# Mutational analysis of a minibinder against CheX

The target was the chemotaxis protein CheX from Armatimonas sp.

Target sequence: MTNFQSTTPPASHLKPLLPRIEPLLVDIVQAAVSQTVAMFVGTEPKCLHVEEAVRIYDGICGTISFVGDRSYSITMCCSRESAVELALAMAGFEIDYDSADMGDAIGEVANIIAGNIVARMEDQELAVAMSLPTVFRGHDVERILPHNMVSWCSIFELTGSVFWVDVIAGRTALMQPTQEICAICGR

Starting binder sequence: MKLRFKIDDIFPVKFGDYIFIVNFFRLKDDGKEIIIVVISIFKKNKKPRIISIDDDSDVELDYSDNPNYLIIIIKDDDEISVELDD

The predicted pose of the binder on its target:
Amino acid sequence: MTNFQSTTPPASHLKPLLPRIEPLLVDIVQAAVSQTVAMFVGTEPKCLHVEEAVRIYDGICGTISFVGDRSYSITMCCSRESAVELALAMAGFEIDYDSADMGDAIGEVANIIAGNIVARMEDQELAVAMSLPTVFRGHDVERILPHNMVSWCSIFELTGSVFWVDVIAGRTALMQPTQEICAICGR
Amino acid sequence: MKLRFKIDDIFPVKFGDYIFIVNFFRLKDDGKEIIIVVISIFKKNKKPRIISIDDDSDVELDYSDNPNYLIIIIKDDDEISVELDD
């Protein structure tokens, strides 16, 4: 039985190469996180899991973007418990989770991790520039993954708390904005 | 120039000397679902200047002294337009 209601596959401008996780980037991110956390806490965190994931988080998140030989975004999400632990380790004194100082502390941790990533990328002869961290708190935080892009998540265990580092890998392609400014006017 | 980004758009987006990375987050704040848009704008050797943002939501701008800066846009919508100075 032939079904004539089927459409041809769209001649999509979005028929890119199949996205996949780049092992080098995974290794660099995991090493940068582990080294940075060990510097503050005194021990390397246990890396529990890496998977392609859309994650929903409760806590405080810091996001940083990278462009250059590779483009990607990284979001570090900390539970209340891991945020307090990391901030104490970095600052040397307790910081209240609900304070503005906690946002500064988590941003600084994310910034140091990102700098370590840039350095490790440079060791691989890959040049990238990084943004400043953006920090926010929330419940049911979901990072929205664009279709046809790949993401993965590394989960790290401290002394009884966990935090997550979530990565969306950018696509290497010639790019135009989805809508150009003059497209609306020029119609 | 004015650029328009939608939820689910891929990145990076290159336009002229600019490179954009746009991240959308959905979250709950005080029981209400909101969307946060984080736009990272990179330009070699020149700090980008924003002329306007087509959005009624609260907008935070985060600049630094280096040649790139970050724009945080809180929007209860899945679309944003940004106008930049050449």

All structures and binding effects described here came from computation rather than measurement.

## 1. Phe15Val/Tyr63Lys

Phe15Val/Tyr63Lys ranked higher than the starting design and became the parent sequence. Binder Phe15, on strand 2, had only grazed target Gln176, and neither Val15 nor either residue at loop position 63 made a steady contact. The pose shifted, with binder Leu61 replacing Ile7 against target Ile144. The benefit could not be assigned to either mutation alone.

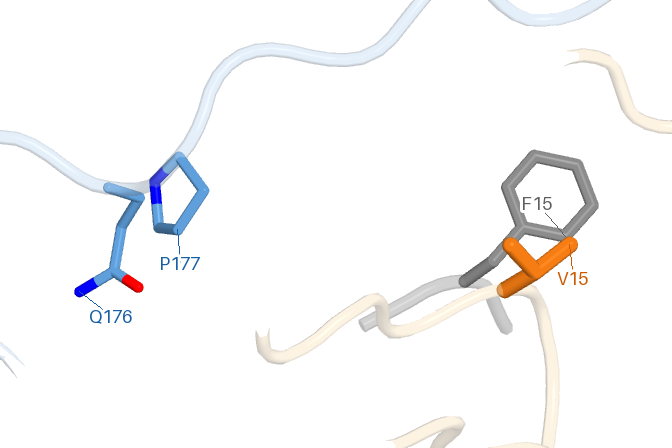
Phe15Val near target Gln176 and Pro177, with the old side chain gray, the new one orange and target residues blue. Only one of the repeated predictions is pictured each time, with dashes for its possible hydrogen bonds; the discussion ignores those that don't recur across predictions.

## 2. Lys2Phe

Lys2Phe ranked level with the parent sequence, which was retained. The mutation removed the packing of binder Lys2, on strand 1, against target Cys185. In a shifted pose, binder Asp8 lost its backbone hydrogen bond to target His147, while binder residues 7, 10 and 11 gained packing that may have compensated.

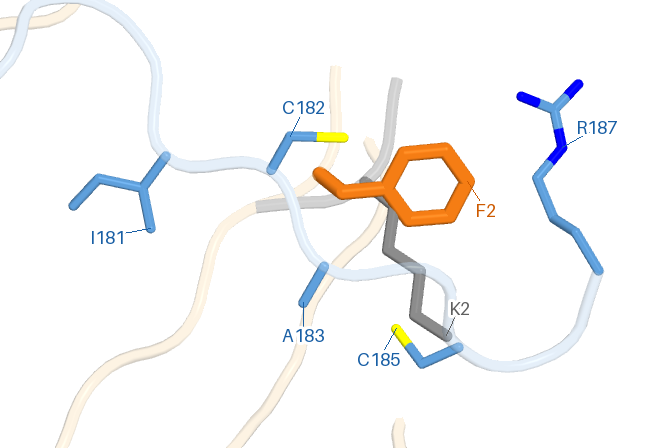
Lys2Phe with target Ile181, Cys185 and Arg187.

## 3. Lys2Tyr/Asp8Leu

Lys2Tyr/Asp8Leu was a far poorer predicted binder and was discarded. Binder Tyr2 lost the contact with target Cys185. In the binder's loop, Leu8 packed against target His147 and hydrogen-bonded to Asn148, replacing the bonds from Asp8 to His147. The pose shifted, and binder Phe25 left target Thr63. Because an aromatic residue had been tolerated at position 2, Asp8Leu was the likelier cause, although it was not tested alone.

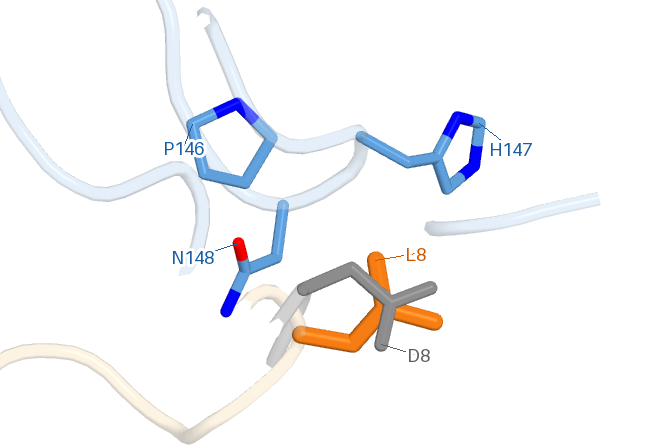
Asp8Leu beside target Pro146, His147 and Asn148.

## 4. Leu61Met

Leu61Met was predicted to be tolerated, leaving the parent sequence unchanged. Both side chains packed against target Ile144 from a binder loop, suggesting that this nonpolar contact did not require a precise shape.

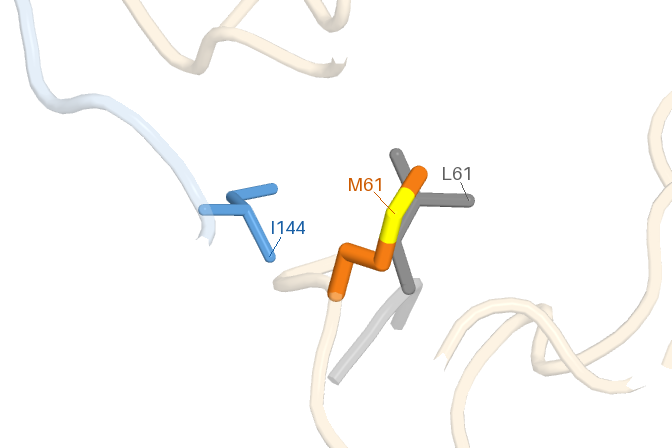
Leu61Met beside target Ile144.

## 5. Phe25Tyr

The predicted effect of Phe25Tyr was negative, and the mutation was not kept. On binder strand 3, tyrosine preserved the ring's packing against target Thr63, Thr75, Phe136 and Arg143 and added hydrogen bonds to both threonines. However, binder Asn23 lost its hydrogen bond to target Arg143. The new bonds may not have repaid that loss and the cost of removing the hydroxyl from water.

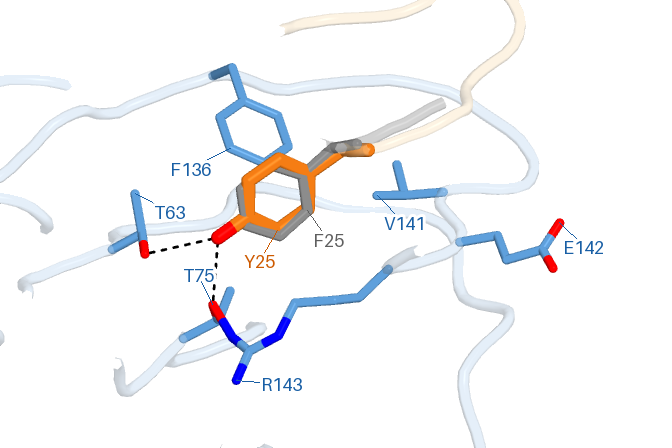
Phe25Tyr among target Thr63, Thr75, Phe136 and Arg143.

## 6. Arg4Lys

Arg4Lys ranked lower than the parent sequence and was dropped. On binder strand 1, marginal contacts with target Ile181 and Cys182 gave way to an equally marginal one with Cys185. Elsewhere, binder Leu27 and Lys28 lost packing against target Phe136 and His139, respectively. The local contacts did not explain the decline, but retaining the positive charge was evidently insufficient.

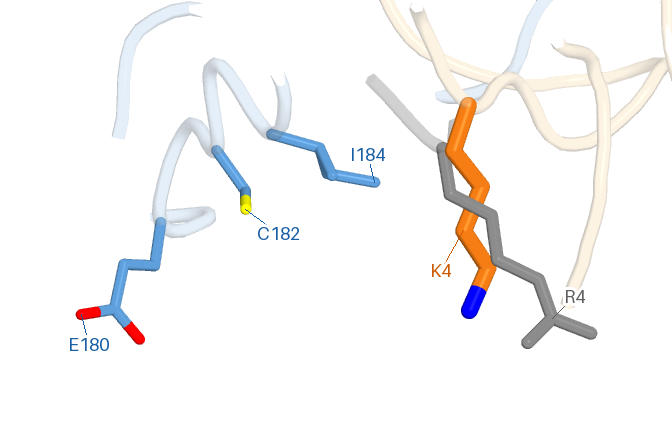
Arg4Lys near target Glu180, Cys182 and Ile184.

## 7. Leu27Ile/Asp76Trp

Leu27Ile/Asp76Trp was predicted to be damaging and was set aside. Ile27, on binder strand 3, still packed against target Phe136 and Val141, while position 76, on strand 6, made no steady contact before or after. The pose shifted, separating binder Phe11 from target Met149 and binder Leu61 from target Ile144. Either the altered branching at position 27 or the bulky tryptophan could have been responsible.

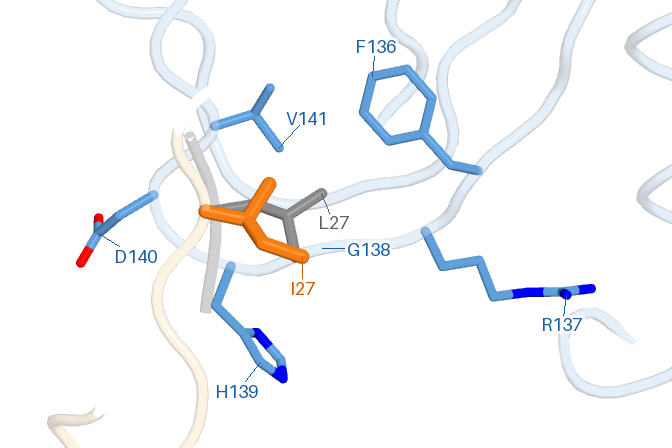
Leu27Ile beside target Phe136 and Val141.

## 8. Ser52Ala

Ser52Ala had a neutral predicted effect and was not carried forward. Both residues, on binder strand 5, only brushed target Thr134, so the hydroxyl appeared to contribute little.

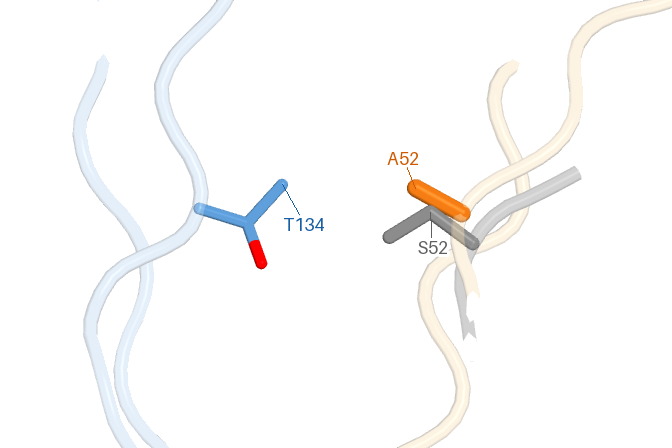
Ser52Ala near target Thr134.

## 9. Asp9Ala/Lys28Glu

Asp9Ala/Lys28Glu ranked about the same as the parent sequence, which stayed in place. Binder loop position 9 remained at the fringe of the interface. At the end of strand 3, Glu28 lost the salt bridge and packing that Lys28 had made with target Asp140, but kept the backbone hydrogen bond and packing with His139. The salt bridge thus seemed dispensable, unless Asp9Ala masked its loss.

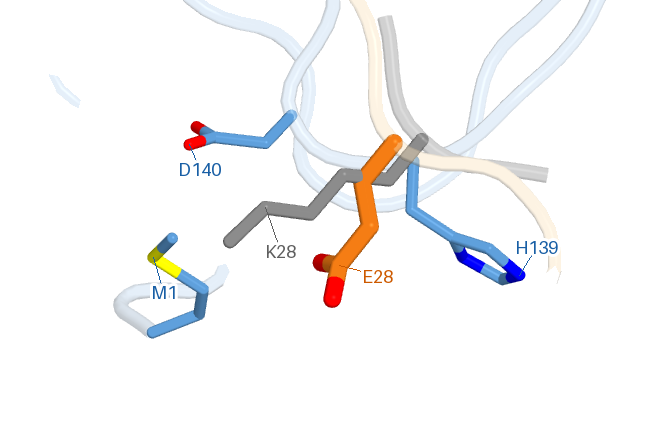
Lys28Glu beside target His139 and Asp140.

## 10. Phe25Leu

Phe25Leu had a strongly negative predicted effect and was rejected. Binder Leu25 reached only target Phe136, giving up Thr63, Thr75 and Arg143. Binder Leu27 and Val38 also lost contact with target Phe136 and Thr63, respectively. Together with Phe25Tyr, this suggested that the site favored the breadth of an aromatic ring without an added polar group.

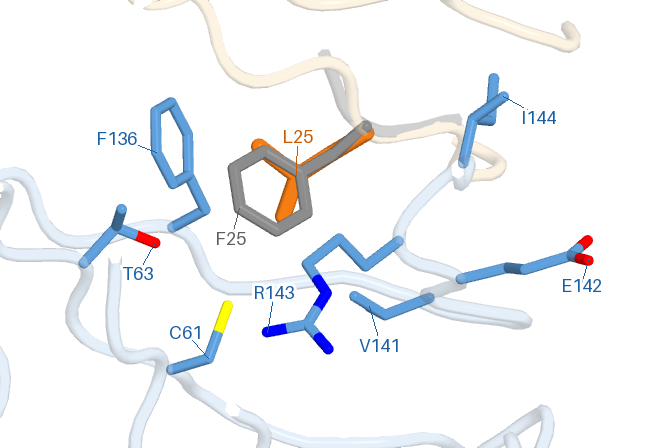
Phe25Leu among target Thr63, Phe136, Val141 and Arg143.

## 11. Phe5Ile/Asn66Leu

Phe5Ile/Asn66Leu was predicted to be tolerated but did not replace the parent sequence. Binder position 5, on strand 1, made no steady contact in either form. Loop residue Leu66 gained packing against target Ile144 as binder Leu61 lost it, so one nonpolar contact may simply have replaced another. Binder Asp8 also switched its hydrogen bond from target His147 to Asn148.

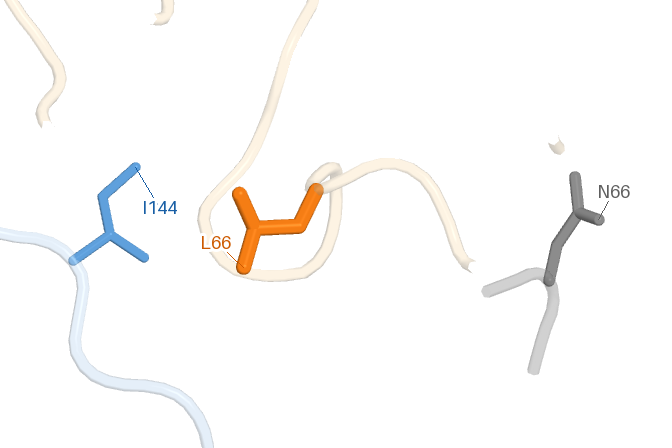
Asn66Leu near target Ile144, with the old binder laid onto the new pose.

## 12. Arg4Met

Arg4Met was a poorer predicted binder and was not adopted. Binder Met4 lacked even the faint contacts of arginine, and binder Leu61 left target Ile144. Since lysine had also ranked lower, the guanidinium group may have helped indirectly, although the contacts did not show how.

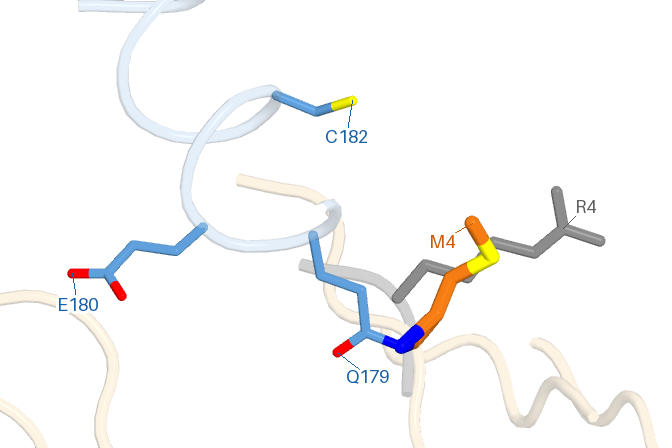
Arg4Met near target Gln179, Glu180 and Cys182.

## 13. Lys14Tyr/Pro48Glu

Lys14Tyr/Pro48Glu ranked lower, so the parent sequence was kept. On binder strand 2, Tyr14 packed against target Leu174, whereas lysine had only grazed Gln179. Binder loop residue Glu48 lost the packing of proline against target Ser131. The pose shifted, and contacts with target His139, Ile144 and His147 were lost. Removing proline may have loosened the loop, but the mutations were not tested separately.

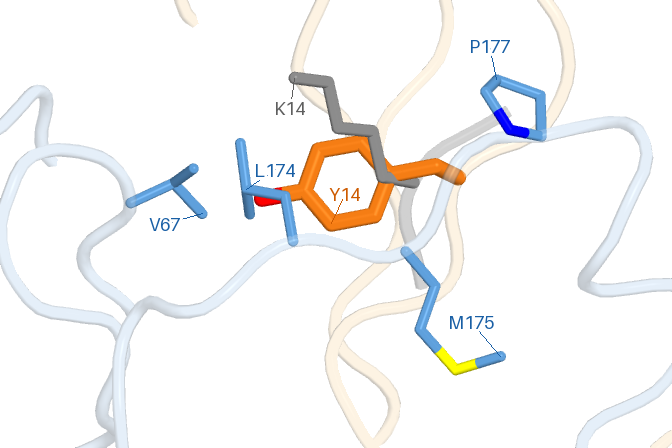
Lys14Tyr with target Val67, Leu174, Met175 and Pro177.

## 14. Phe11Ile

Phe11Ile left the ranking essentially unchanged and was not retained. In the binder loop preceding strand 2, isoleucine kept the packing against target Met149 but lost Ser71 and Tyr72, and binder Pro12 also left target Ser71. A nonpolar contact with Met149 may have been sufficient here.

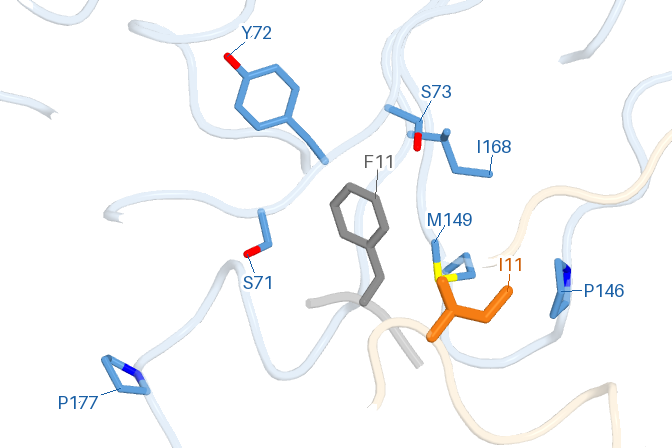
Phe11Ile among target Ser71, Tyr72 and Met149.

## 15. Pro12Ala

Pro12Ala was predicted to be advantageous and became the new parent sequence. On binder strand 2, proline had packed against target Ser71, whereas alanine packed against Thr172 and formed a backbone hydrogen bond with Ala173. Binder Lys14 also bonded to the Ala173 backbone, and binder Phe5 and Phe11 gained packing against target Met175 and Gly170, respectively. Proline lacks an amide hydrogen and restricts the backbone, so replacing it probably allowed strand-like pairing with this target loop.

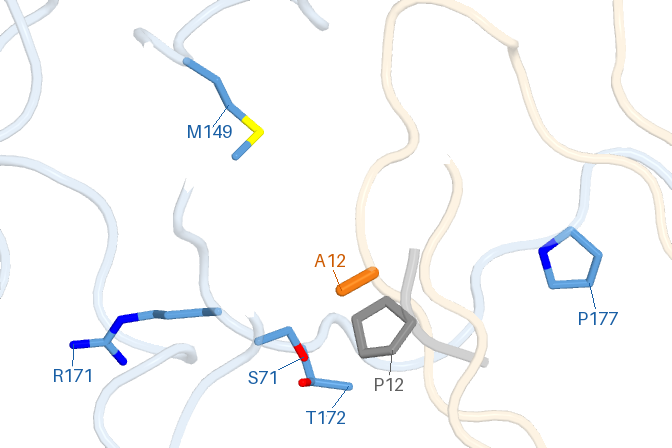
Pro12Ala with target Ser71, Arg171 and Thr172.

## 16. Ile19Thr

Ile19Thr ranked on a par with the new parent sequence and was not incorporated. On binder strand 3, the smaller, similarly branched threonine still packed against target Val67 but no longer against Thr172. Binder Val13 gained contact with target Ala173 while binder Phe42 left target Phe66, changes that may have balanced out.

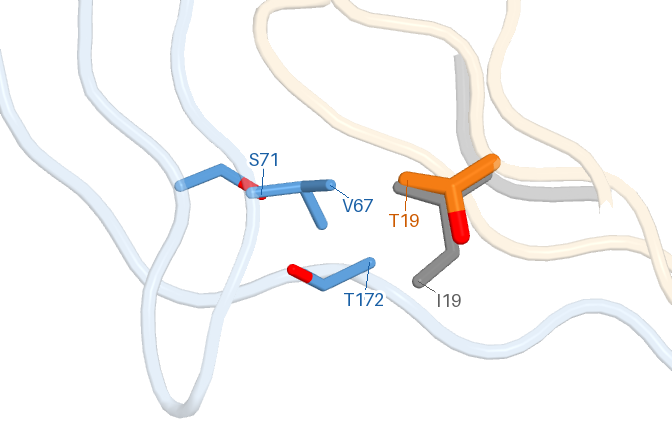
Ile19Thr near target Val67, Ser71 and Thr172.

## Final design and features favored by CheX

The best design carried Pro12Ala/Phe15Val/Tyr63Lys. It ranked higher than the starting design, and its interface was predicted with confidence.

Final binder sequence: MKLRFKIDDIFAVKVGDYIFIVNFFRLKDDGKEIIIVVISIFKKNKKPRIISIDDDSDVELDKSDNPNYLIIIIKDDDEISVELDD

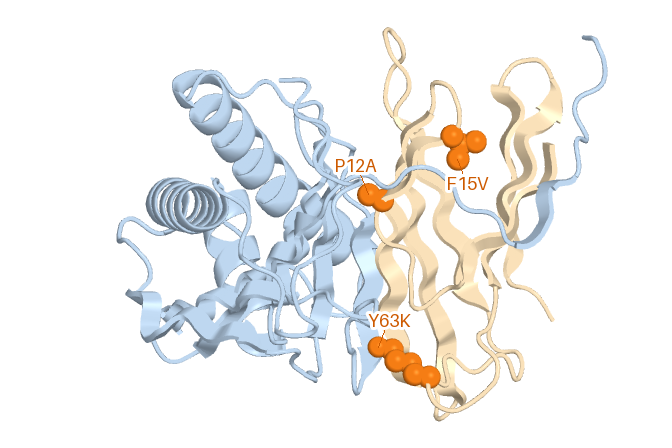
The final complex, with the target pale blue, the binder pale orange and side chains that differ from the start as orange spheres.

The predictions favored nonpolar packing across the target's strands, supported by backbone pairing. Binder Phe24, Arg26 and Lys28 bonded to the backbone of target Ile144, Glu142 and His139, and binder Ala12 and Lys14 paired with target Ala173 and Met175. Binder Phe25 filled the site formed by target Thr63, Thr75, Phe136 and Arg143, with Leu27, Ile36 and Val38 packed nearby. Binder Ile21 and Phe42 covered target Ser65 and Val67, and binder Asn23 supplied hydrogen bonds, although these three positions were never varied.

The clearest predicted preferences in the binder were phenylalanine over tyrosine or leucine at position 25, alanine over proline at 12, and arginine over lysine or methionine at 4. Positions 11 and 61 accepted other nonpolar side chains, 19 accepted threonine, and 52 accepted alanine. With less certainty, because they came from paired mutations, the predictions also argued for keeping Asp8, Leu27 and Pro48. They gave no support to adding side-chain hydrogen bonds or nonpolar contacts at the expense of existing ones.